# A nanobody against a polymer-forming cytoskeletal protein

A single glutamate stands out on the face of the target studied here. It sits on a strand, between a valine and a glycine, and its negative charge lies close to a group of apolar side chains. A binder has to satisfy both characters at once.

The target is the polymer-forming cytoskeletal protein from a Tissierellia bacterium, possibly a single domain of it. The binder is a nanobody, altered by substitutions that are each tested on the best design so far, the incumbent. All structures and all outcomes here are computed, not measured. Numbering runs sequentially along each chain.

Target sequence: MARYKNEYTTRNIDSLTGENIRIIGKVEGTGNLRIDGYIEGDIDYKGDVVISETGRVKGNISCSNITISGVVEGNVNATGKLVIMETGKLTGDVEVFNIVINDNGFFHGTCKMRANKPLENEASEESFS

Starting nanobody: QVQLQESGGGLVQAGGSLRLSCAASERTFSSMTAGWFRQAPGREREFLAQINAKGGLRYYAESVKDRTTISRDNAKNTVYLEMNNLNADDTGIYFCAATSKSTILTAGEYDYWGQGTQVTVSS

Computed backbone of the complex, before any changes:
Amino acid sequence: MARYKNEYTTRNIDSLTGENIRIIGKVEGTGNLRIDGYIEGDIDYKGDVVISETGRVKGNISCSNITISGVVEGNVNATGKLVIMETGKLTGDVEVFNIVINDNGFFHGTCKMRANKPLENEASEESFS
Amino acid sequence: QVQLQESGGGLVQAGGSLRLSCAASERTFSSMTAGWFRQAPGREREFLAQINAKGGLRYYAESVKDRTTISRDNAKNTVYLEMNNLNADDTGIYFCAATSKSTILTAGEYDYWGQGTQVTVSS
């Protein structure tokens, strides 16, 4: 494996790993969060959230930017961008600044787009390459 | 290697609040996930809350999420539990626990445990 040498990037990712892990409760925090397992309950995260291909959330998510490769059932309130990847599925209502749905991404619900986005997020990532 | 000591228990009136502290003997505690559990008489040990080493990720059991806050001060090598609006069902022994694992929710995955502190809620 390639060696990573970036102390902030490597250390700023919080992870709820274990695709067989089932969590019923509230998640809150700051920084970058990756979800690989099942969460039933609300996520209130000041920062970026990634729902990986194995991740499943049933509940409401409040965050900065969010990328969905897994399954979300519930509402999303993101101050920034929502990206639904090719494997992603979102059922619920969203309030976001931007929405991107990649080929084969699934969205069912309503989308309200904010008029103004806070341009400053701590570790906001606009990766597209 | 890590010794954990809970404090702040005792008798509390129903509707009141409590703040528990968990102090650790070793600085390695600041690199560990910490959690709070409780055990009422005749019942299984119950998960309450978990906080990662840096304090940026906090996780709460559904039953207590609305009235419970976990926090830590790594300069003091201490983790805290605040709980509000107490009732008789909150009576029990409260335990602090720690592990070097980052995603552990079950008691069996925690390596270090305190002796516990008794909290008794009176009406």
């Amino acid at each position: 494996m390639a060696r990573y040498k970036n102390e902030y990037t490597t250390r700023n990712i919080d992870s709820l790993t274990g695709e067989n892990i089932r969590i019923i409760g509230k998640v809150e925090g700051t920084g970058n969060l990756r979800i690989d397992g099942y969460i039933e309950g609300d996520i209130d995260y000041k920062g970026d959230v990634v729902i990986s291909e194995t991740g499943r959330v049933k509940g409401n998510i409040s965050c900065s930017n969010i990328t969905i490769s897994g399954v979300v059932e519930g509402n999303v309130n993101a101050t920034g961008k929502l990206v639904i990847m090719e494997t992603g599925k979102l059922t619920g209502d969203v309030e976001v600044f931007n929405i991107v749905i990649n080929d084969n991404g699934f969205f069912h619900g309503t989308c309200k787009m904010r008029a103004n986005k806070p341009l400053e997020n701590e570790a906001s990532e606009e990766s597209f390459s | 290697q890590v010794q954990l000591q809970e404090s702040g228990g005792g008798l509390v009136q129903a509707g009141g609040s409590l703040r528990l502290s968990c102090a650790a003997s070793e600085r390695t505690f600041s690199s560990m996930t910490a959690g709070w559990f409780r055990q009422a008489p005749g019942r299984e040990r119950e998960f309450l809350a978990q906080i990662n080493a840096k304090g940026g990720l906090r996780y709460y059991a559904e039953s207590v999420k609305d009235r419970t806050t976990i926090s830590r001060d790594n300069a003091k090598n201490t983790v805290y539990l605040e709980m509000n609006n107490l009732n008789a069902d909150d009576t029990g022994i409260y335990f602090c626990a720690a592990t070097s694992k980052s995603t552990i929710l079950t008691a069996g995955e925690y390596d270090y445990w305190g002796q516990g502190t008794q909290v008794t809620v009176s009406s």

The glutamate is Glu28 of the target. In the starting model, the second binding loop (CDR2) of the nanobody supplies most of the interface. Binder Gly56 and Arg58 form backbone-to-backbone hydrogen bonds with target Thr30 and Glu28, and Arg58 also forms a salt bridge with Glu28. Binder Leu57 lies against target Asp14, Leu16 and Leu33, while binder Tyr59 covers Ile23, Gly25 and Lys26. Next to the loop, binder Tyr60 bonds to Lys26 and Glu28, and binder Lys65 rests on Lys26. From the third loop (CDR3), binder Leu105 meets Ile23.

## Trial 1: Leu57Ile, Arg58Lys and Leu105Met

Two substitutions fall in CDR2 and one in CDR3. Together they are predicted to be strongly damaging, and the starting design remains the incumbent. Leu57 had apolar contact with target Leu16 and Leu33, Arg58 had its salt bridge with Glu28, and Leu105 touched Ile23. The model finds no reliable placement for the variant, so no new contacts can be compared. All three replacements are chemically conservative, and the contacts explain neither the size of the loss nor which substitution causes it.

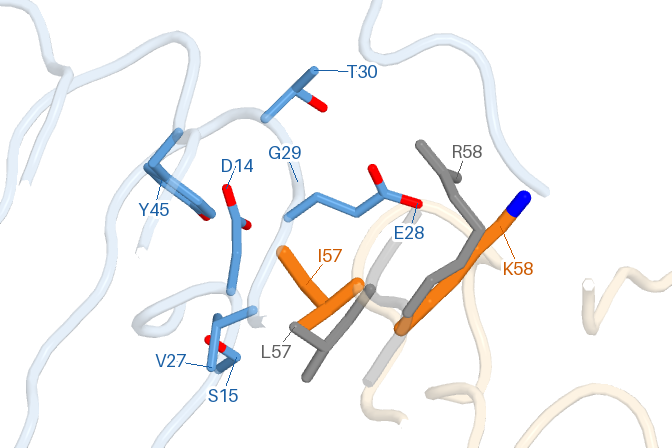
Leu57Ile and Arg58Lys in the binder, with the old side chains in gray, the new ones in orange and target residues including Asp14, Glu28, Thr30 and Tyr45 in blue. These views use one predicted model apiece and draw its polar contacts as dashes; a bond that most other predictions lack is treated as absent in the text.

## Trial 2: Arg58Ser

This single substitution is at the CDR2 position facing target Glu28. Predicted binding is greatly reduced, and the incumbent stays. Arginine made a salt bridge with Glu28 as well as a backbone hydrogen bond, whereas the serine variant has no dependable modelled placement. A likely reason is charge: serine is polar but neutral, so it cannot balance the glutamate.

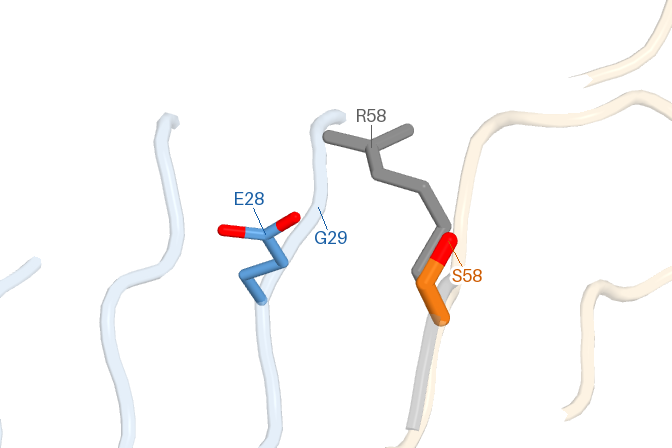
Arg58Ser, laid onto the earlier design's pose, with target residues Glu28 and Gly29.

## Trial 3: Arg58Asp and Leu105Asp

Here an acidic residue enters CDR2 and another enters CDR3. The variant comes out far behind in the prediction, and the incumbent is kept. Arg58 had paired with target Glu28 and Leu105 had rested on Ile23; the model cannot place the new design with confidence. Aspartate at 58 would probably repel Glu28, since both are negative, but the trial does not separate this from the effect of the second aspartate.

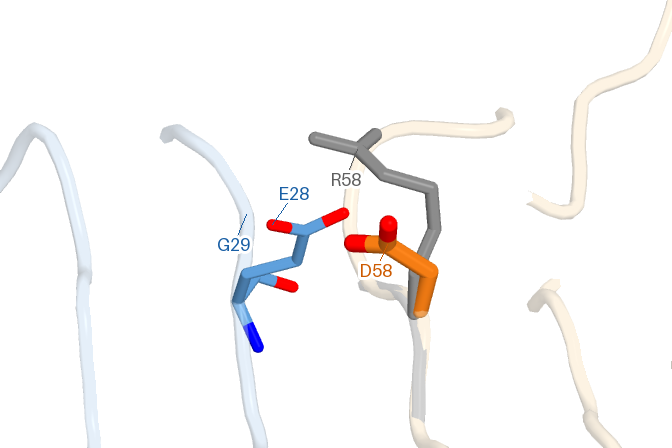
Arg58Asp, laid onto the earlier design's pose, with target residues Glu28 and Gly29.

## Trial 4: Tyr59Trp and Ile104Leu

One aromatic residue replaces another in CDR2, and one aliphatic residue replaces another in CDR3. The pair is predicted to be advantageous, and it becomes the new incumbent. Tyr59 lay against target Ile23, Gly25 and Lys26, with a side-chain hydrogen bond to the backbone of Ile24. Trp59 gives up that bond in this model and covers Ile23 and Val27. Position 104, previously without a lasting contact, now just grazes Ile21. The added apolar contact may help, though the two substitutions cannot be credited separately.

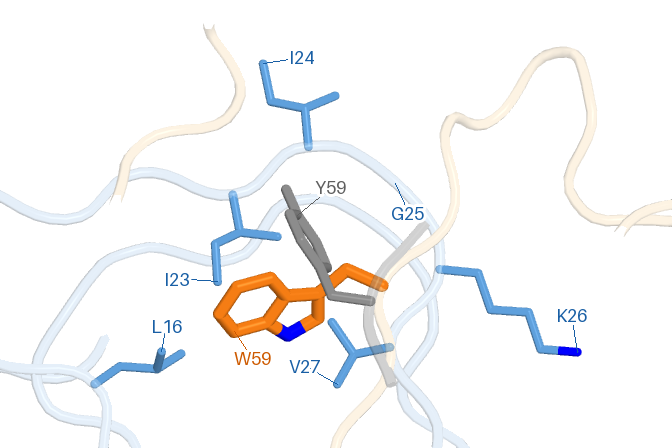
Tyr59Trp in the binder, beside target residues Ile23, Ile24, Lys26 and Val27.

## Trial 5: Gly56Thr, Arg58Lys and Lys101Gly

Two neighboring CDR2 positions change, along with one in CDR3. The triple variant is a better predicted binder and becomes the incumbent. Gly56 had only its backbone bond to target Thr30. Thr56 keeps this, adds a side-chain hydrogen bond to Asp14, and its backbone also bonds to Tyr45. Lys58 retains the backbone bond and the packing against Glu28, although no salt bridge is modelled. Position 101 has no steady contact before or after. The extra polar contacts at 56 are a plausible source of the gain, but it belongs to the set. Lysine at 58, part of a losing set in trial 1, is evidently acceptable in this company.

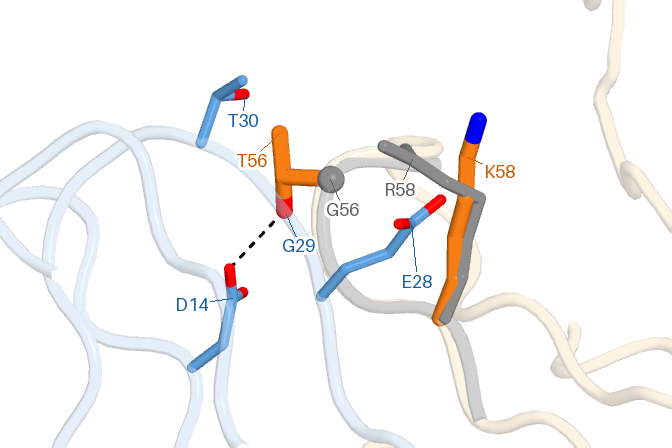
Gly56Thr and Arg58Lys in the binder, with target residues Asp14, Glu28, Gly29 and Thr30.

## Trial 6: Lys58Ile

The position facing target Glu28 changes again, this time alone. The substitution is predicted to be very harmful, and the incumbent is unchanged. The listed contacts are the same for both residues: a backbone hydrogen bond with Glu28 and packing against it. What differs is the charge. Isoleucine brings an apolar side chain to a negative residue, which probably accounts for the loss.

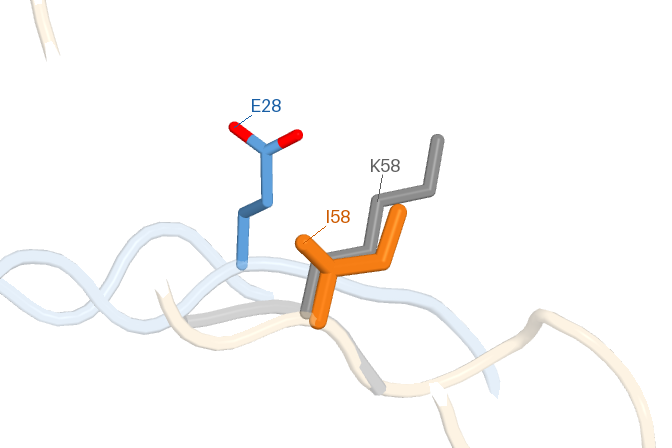
Lys58Ile in the binder, next to target residue Glu28.

## Trial 7: Leu57Phe

This substitution lies in the middle of CDR2. It comes out ahead in the prediction, and Phe57 is carried forward in the new incumbent. Leu57 had been in contact with target Asp14, Leu33 and Tyr45. Phe57 leaves Asp14 and reaches Ser15, Thr17 and Val27 while holding on to Leu33 and Tyr45. The larger aromatic side chain probably helps by covering more of this mostly apolar patch, and as the only change, it earns the credit.

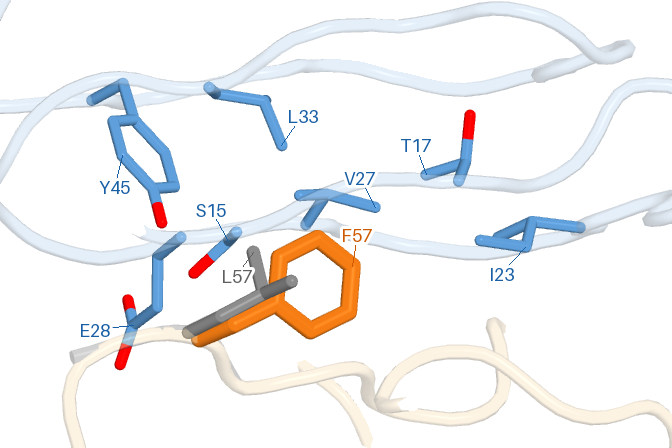
Leu57Phe in the binder, among target residues Ser15, Thr17, Val27, Leu33 and Tyr45.

## Trial 8: Thr56Leu and Thr103Ser

A CDR2 threonine becomes leucine, and a CDR3 threonine becomes serine. Together they are predicted to be severely damaging, so the incumbent stands. Thr56 now has a side-chain hydrogen bond to target Ser15, along with its backbone bonds to Thr30 and Tyr45; Thr103 makes only slight contact with Ser15 and Leu16. No trustworthy placement emerges for the variant. Leucine cannot replace the side-chain hydrogen bond, a probable part of the problem, but the share of Thr103Ser is unknown.

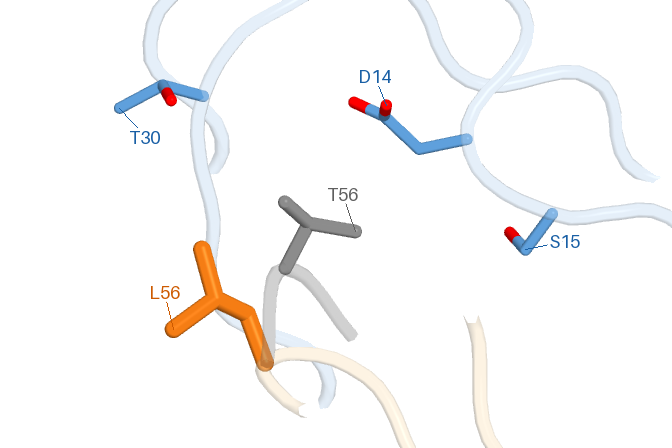
Thr56Leu in the binder, near target residues Asp14, Ser15 and Thr30.

## Trial 9: Phe57His

The central CDR2 position now exchanges one aromatic ring for another. Histidine is a much poorer predicted binder here, and Phe57 is retained. Phenylalanine lay against target Ser15, Thr17, Val27, Leu33 and Tyr45, but the histidine variant yields no firm modelled interface. Histidine is more polar, so it is probably less at ease beside Val27 and Leu33.

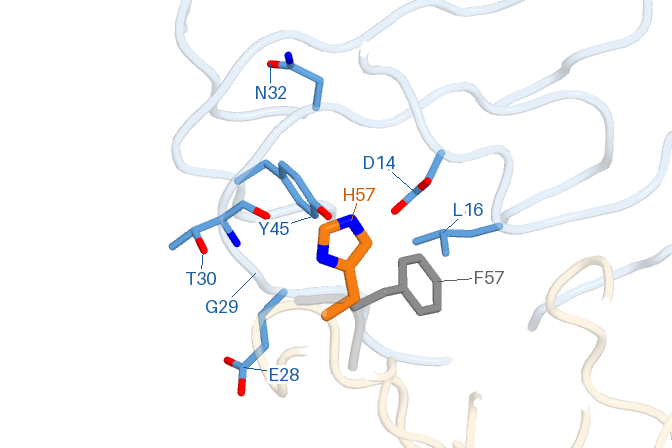
Phe57His in the binder, with target residues including Asp14, Leu16, Thr30 and Tyr45.

## Trial 10: Trp59Val

In CDR2, a large aromatic residue gives way to a small aliphatic one. Predicted binding is essentially unchanged, and the incumbent keeps Trp59. Tryptophan touches target Ile23 and has a side-chain hydrogen bond to the backbone of Ile24; valine keeps only the first. Elsewhere, binder Leu105 gains contact with Ile23, while Tyr60 loses its hydrogen bond to Glu28 and Leu104 its contact with Leu16. Apolar contact with Ile23, common to both residues, may be what matters most at this position.

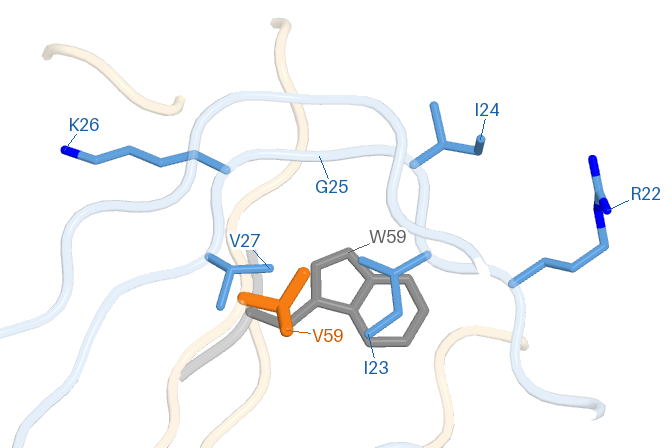
Trp59Val in the binder, beside target residues Ile23, Ile24, Gly25 and Val27.

## Trial 11: Asn52Met, Phe57Ile and Leu105Lys

Two CDR2 positions and one CDR3 position change together. The combination is predicted to be highly detrimental, and the incumbent remains. Asn52 had a side-chain hydrogen bond to target Ser15, Phe57 had its broad contact with the apolar patch, and Leu105 only skimmed Ile21. The variant cannot be placed reliably. Methionine cannot replace the hydrogen bond of Asn52, one possible reason, but the three effects cannot be told apart.

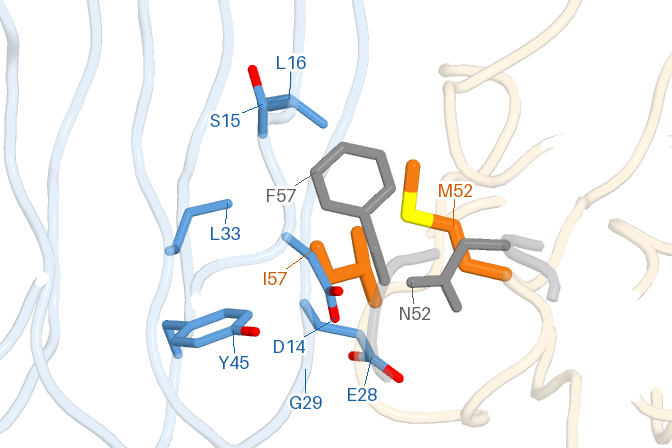
Asn52Met and Phe57Ile in the binder, with target residues including Asp14, Ser15, Leu33 and Tyr45.

## Trial 12: Phe57Asp

An acidic residue takes the central CDR2 position, with nothing else altered. Predicted binding is sharply reduced, and Phe57 stays in the incumbent. The phenylalanine ring had covered target Val27 and Leu33, among others; with aspartate, the model offers no secure placement. A charged side chain is probably ill suited to these apolar neighbors.

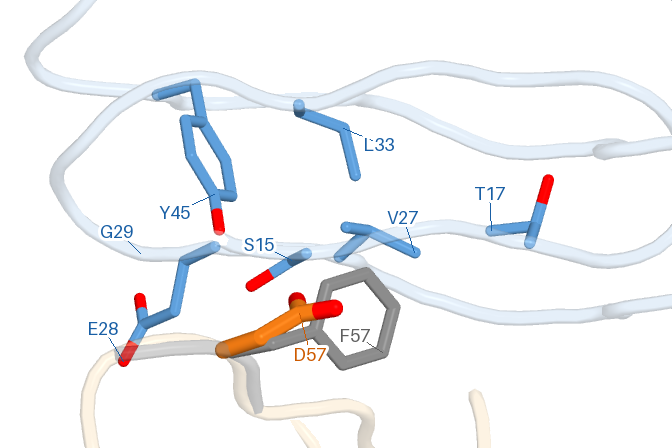
Phe57Asp, laid onto the earlier design's pose, with target residues including Thr17, Val27, Leu33 and Tyr45.

## Trial 13: Phe57Met

The same position now receives a flexible, apolar side chain. Methionine falls far behind in the prediction, and the incumbent is kept. This time the contacts can be compared: Met57 still meets target Ser15, Val27 and Tyr45 but loses Thr17 and Leu33. Being apolar is apparently not enough; the narrower, non-aromatic side chain probably covers the patch less well.

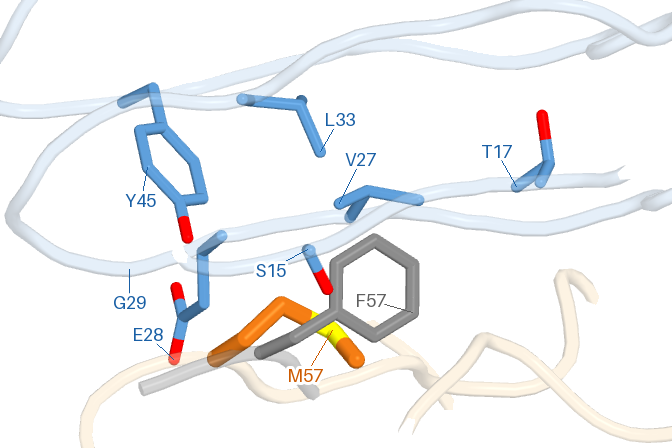
Phe57Met in the binder, with target residues Ser15, Thr17, Val27, Leu33 and Tyr45.

## Trial 14: Thr56Pro

This single substitution returns to the start of the CDR2 contact stretch. It is predicted to be gravely harmful, and Thr56 remains. Threonine had bonded through its side chain to target Ser15 and through its backbone to Thr30 and Tyr45, but no convincing interface is modelled for proline. Its side chain has no polar group to replace threonine's, which may contribute to the loss.

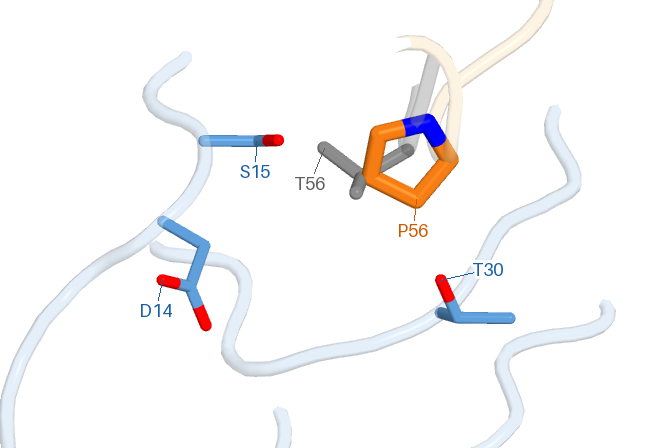
Thr56Pro, laid onto the earlier design's pose, with target residues Asp14, Ser15 and Thr30.

## Trial 15: Thr56Asn, Thr99Arg and Leu104Val

One polar CDR2 residue replaces another, while two positions change in CDR3. The set is predicted to be helpful and becomes the incumbent. Asn56 retains the backbone bonds to target Thr30 and Tyr45, and its side chain now bonds to the backbone of Thr30 instead of to Ser15. Position 99 has no steady contact with either residue. At 104, contact moves from Leu16 and Thr17 to Ile23. Asparagine evidently preserves the polar character of position 56, but the improvement cannot be assigned to any one substitution.

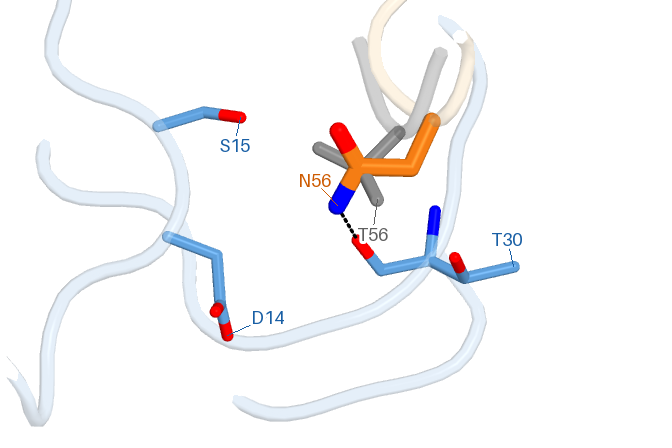
Thr56Asn in the binder, near target residues Asp14, Ser15 and Thr30.

## Trial 16: Asn56Ile and Val104Lys

An aliphatic residue enters CDR2, and a charged one enters CDR3. The pair makes a far poorer predicted binder, and the incumbent holds. Asn56 had hydrogen bonds to target Thr30 and Tyr45, and Val104 had lain against Ile23; the variant has no credible modelled placement. Isoleucine cannot form the side-chain hydrogen bond of asparagine, a likely factor, although lysine at 104 may also be to blame.

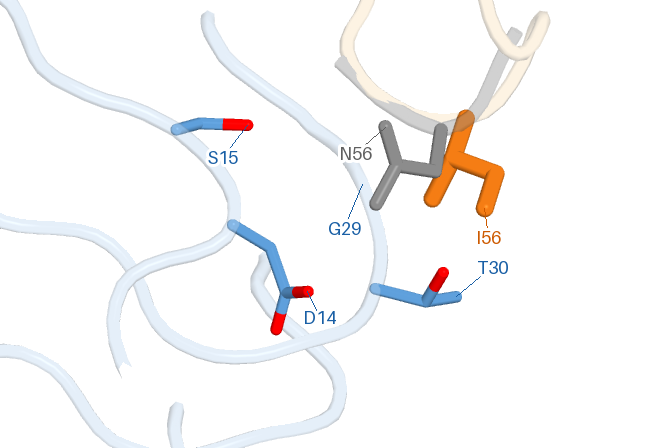
Asn56Ile, laid onto the earlier design's pose, with target residues Asp14, Ser15, Gly29 and Thr30.

## The resulting design

The best design is the incumbent from trial 15. It carries Asn56, Phe57, Lys58, Trp59, Arg99, Gly101 and Val104, and its predicted binding is greatly improved over the starting nanobody.

Final nanobody: QVQLQESGGGLVQAGGSLRLSCAASERTFSSMTAGWFRQAPGREREFLAQINAKGNFKWYAESVKDRTTISRDNAKNTVYLEMNNLNADDTGIYFCAARSGSTVLTAGEYDYWGQGTQVTVSS

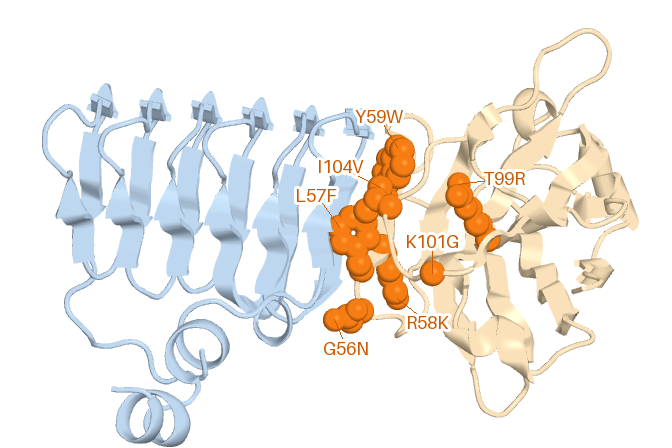
The whole final complex, with the target in pale blue, the binder in pale orange and the side chains that differ from the start as orange spheres.

## What this target wants from a binder

The predictions favor a CDR2 that runs along the target's strands, with binder positions 56 to 60 carrying most of the interface. Position 56 favors a small polar residue, threonine or asparagine, that can bond near target Thr30. Proline fails there alone; leucine and isoleucine fail only in company, so the case against them is less certain.

Position 57 gives the clearest lesson. It favors phenylalanine, which is both aromatic and apolar, against target Thr17, Val27, Leu33 and Tyr45. Leucine serves in earlier designs, but histidine, aspartate and methionine each cause a large predicted loss on their own.

Position 58 favors a positive charge opposite target Glu28. Arginine and lysine both appear in successful designs, while neutral serine and isoleucine are strongly disfavored; aspartate also fails, though alongside another change. Position 59 is more forgiving: tryptophan and valine are predicted to be equivalent, and both touch Ile23. Binder Tyr60 and Lys65, never varied here, add contacts with Glu28 and Lys26.

In CDR3, an apolar residue at 104 accompanies both gains in which that position changes, ending as valine against Ile23. Lysine at 104, and aspartate or lysine at 105, appear only in losing combinations, so avoiding charge there is sensible but unproven. Overall, the predictions favor matching Glu28 with a positive charge, filling the apolar patch with an aromatic ring and keeping position 56 polar.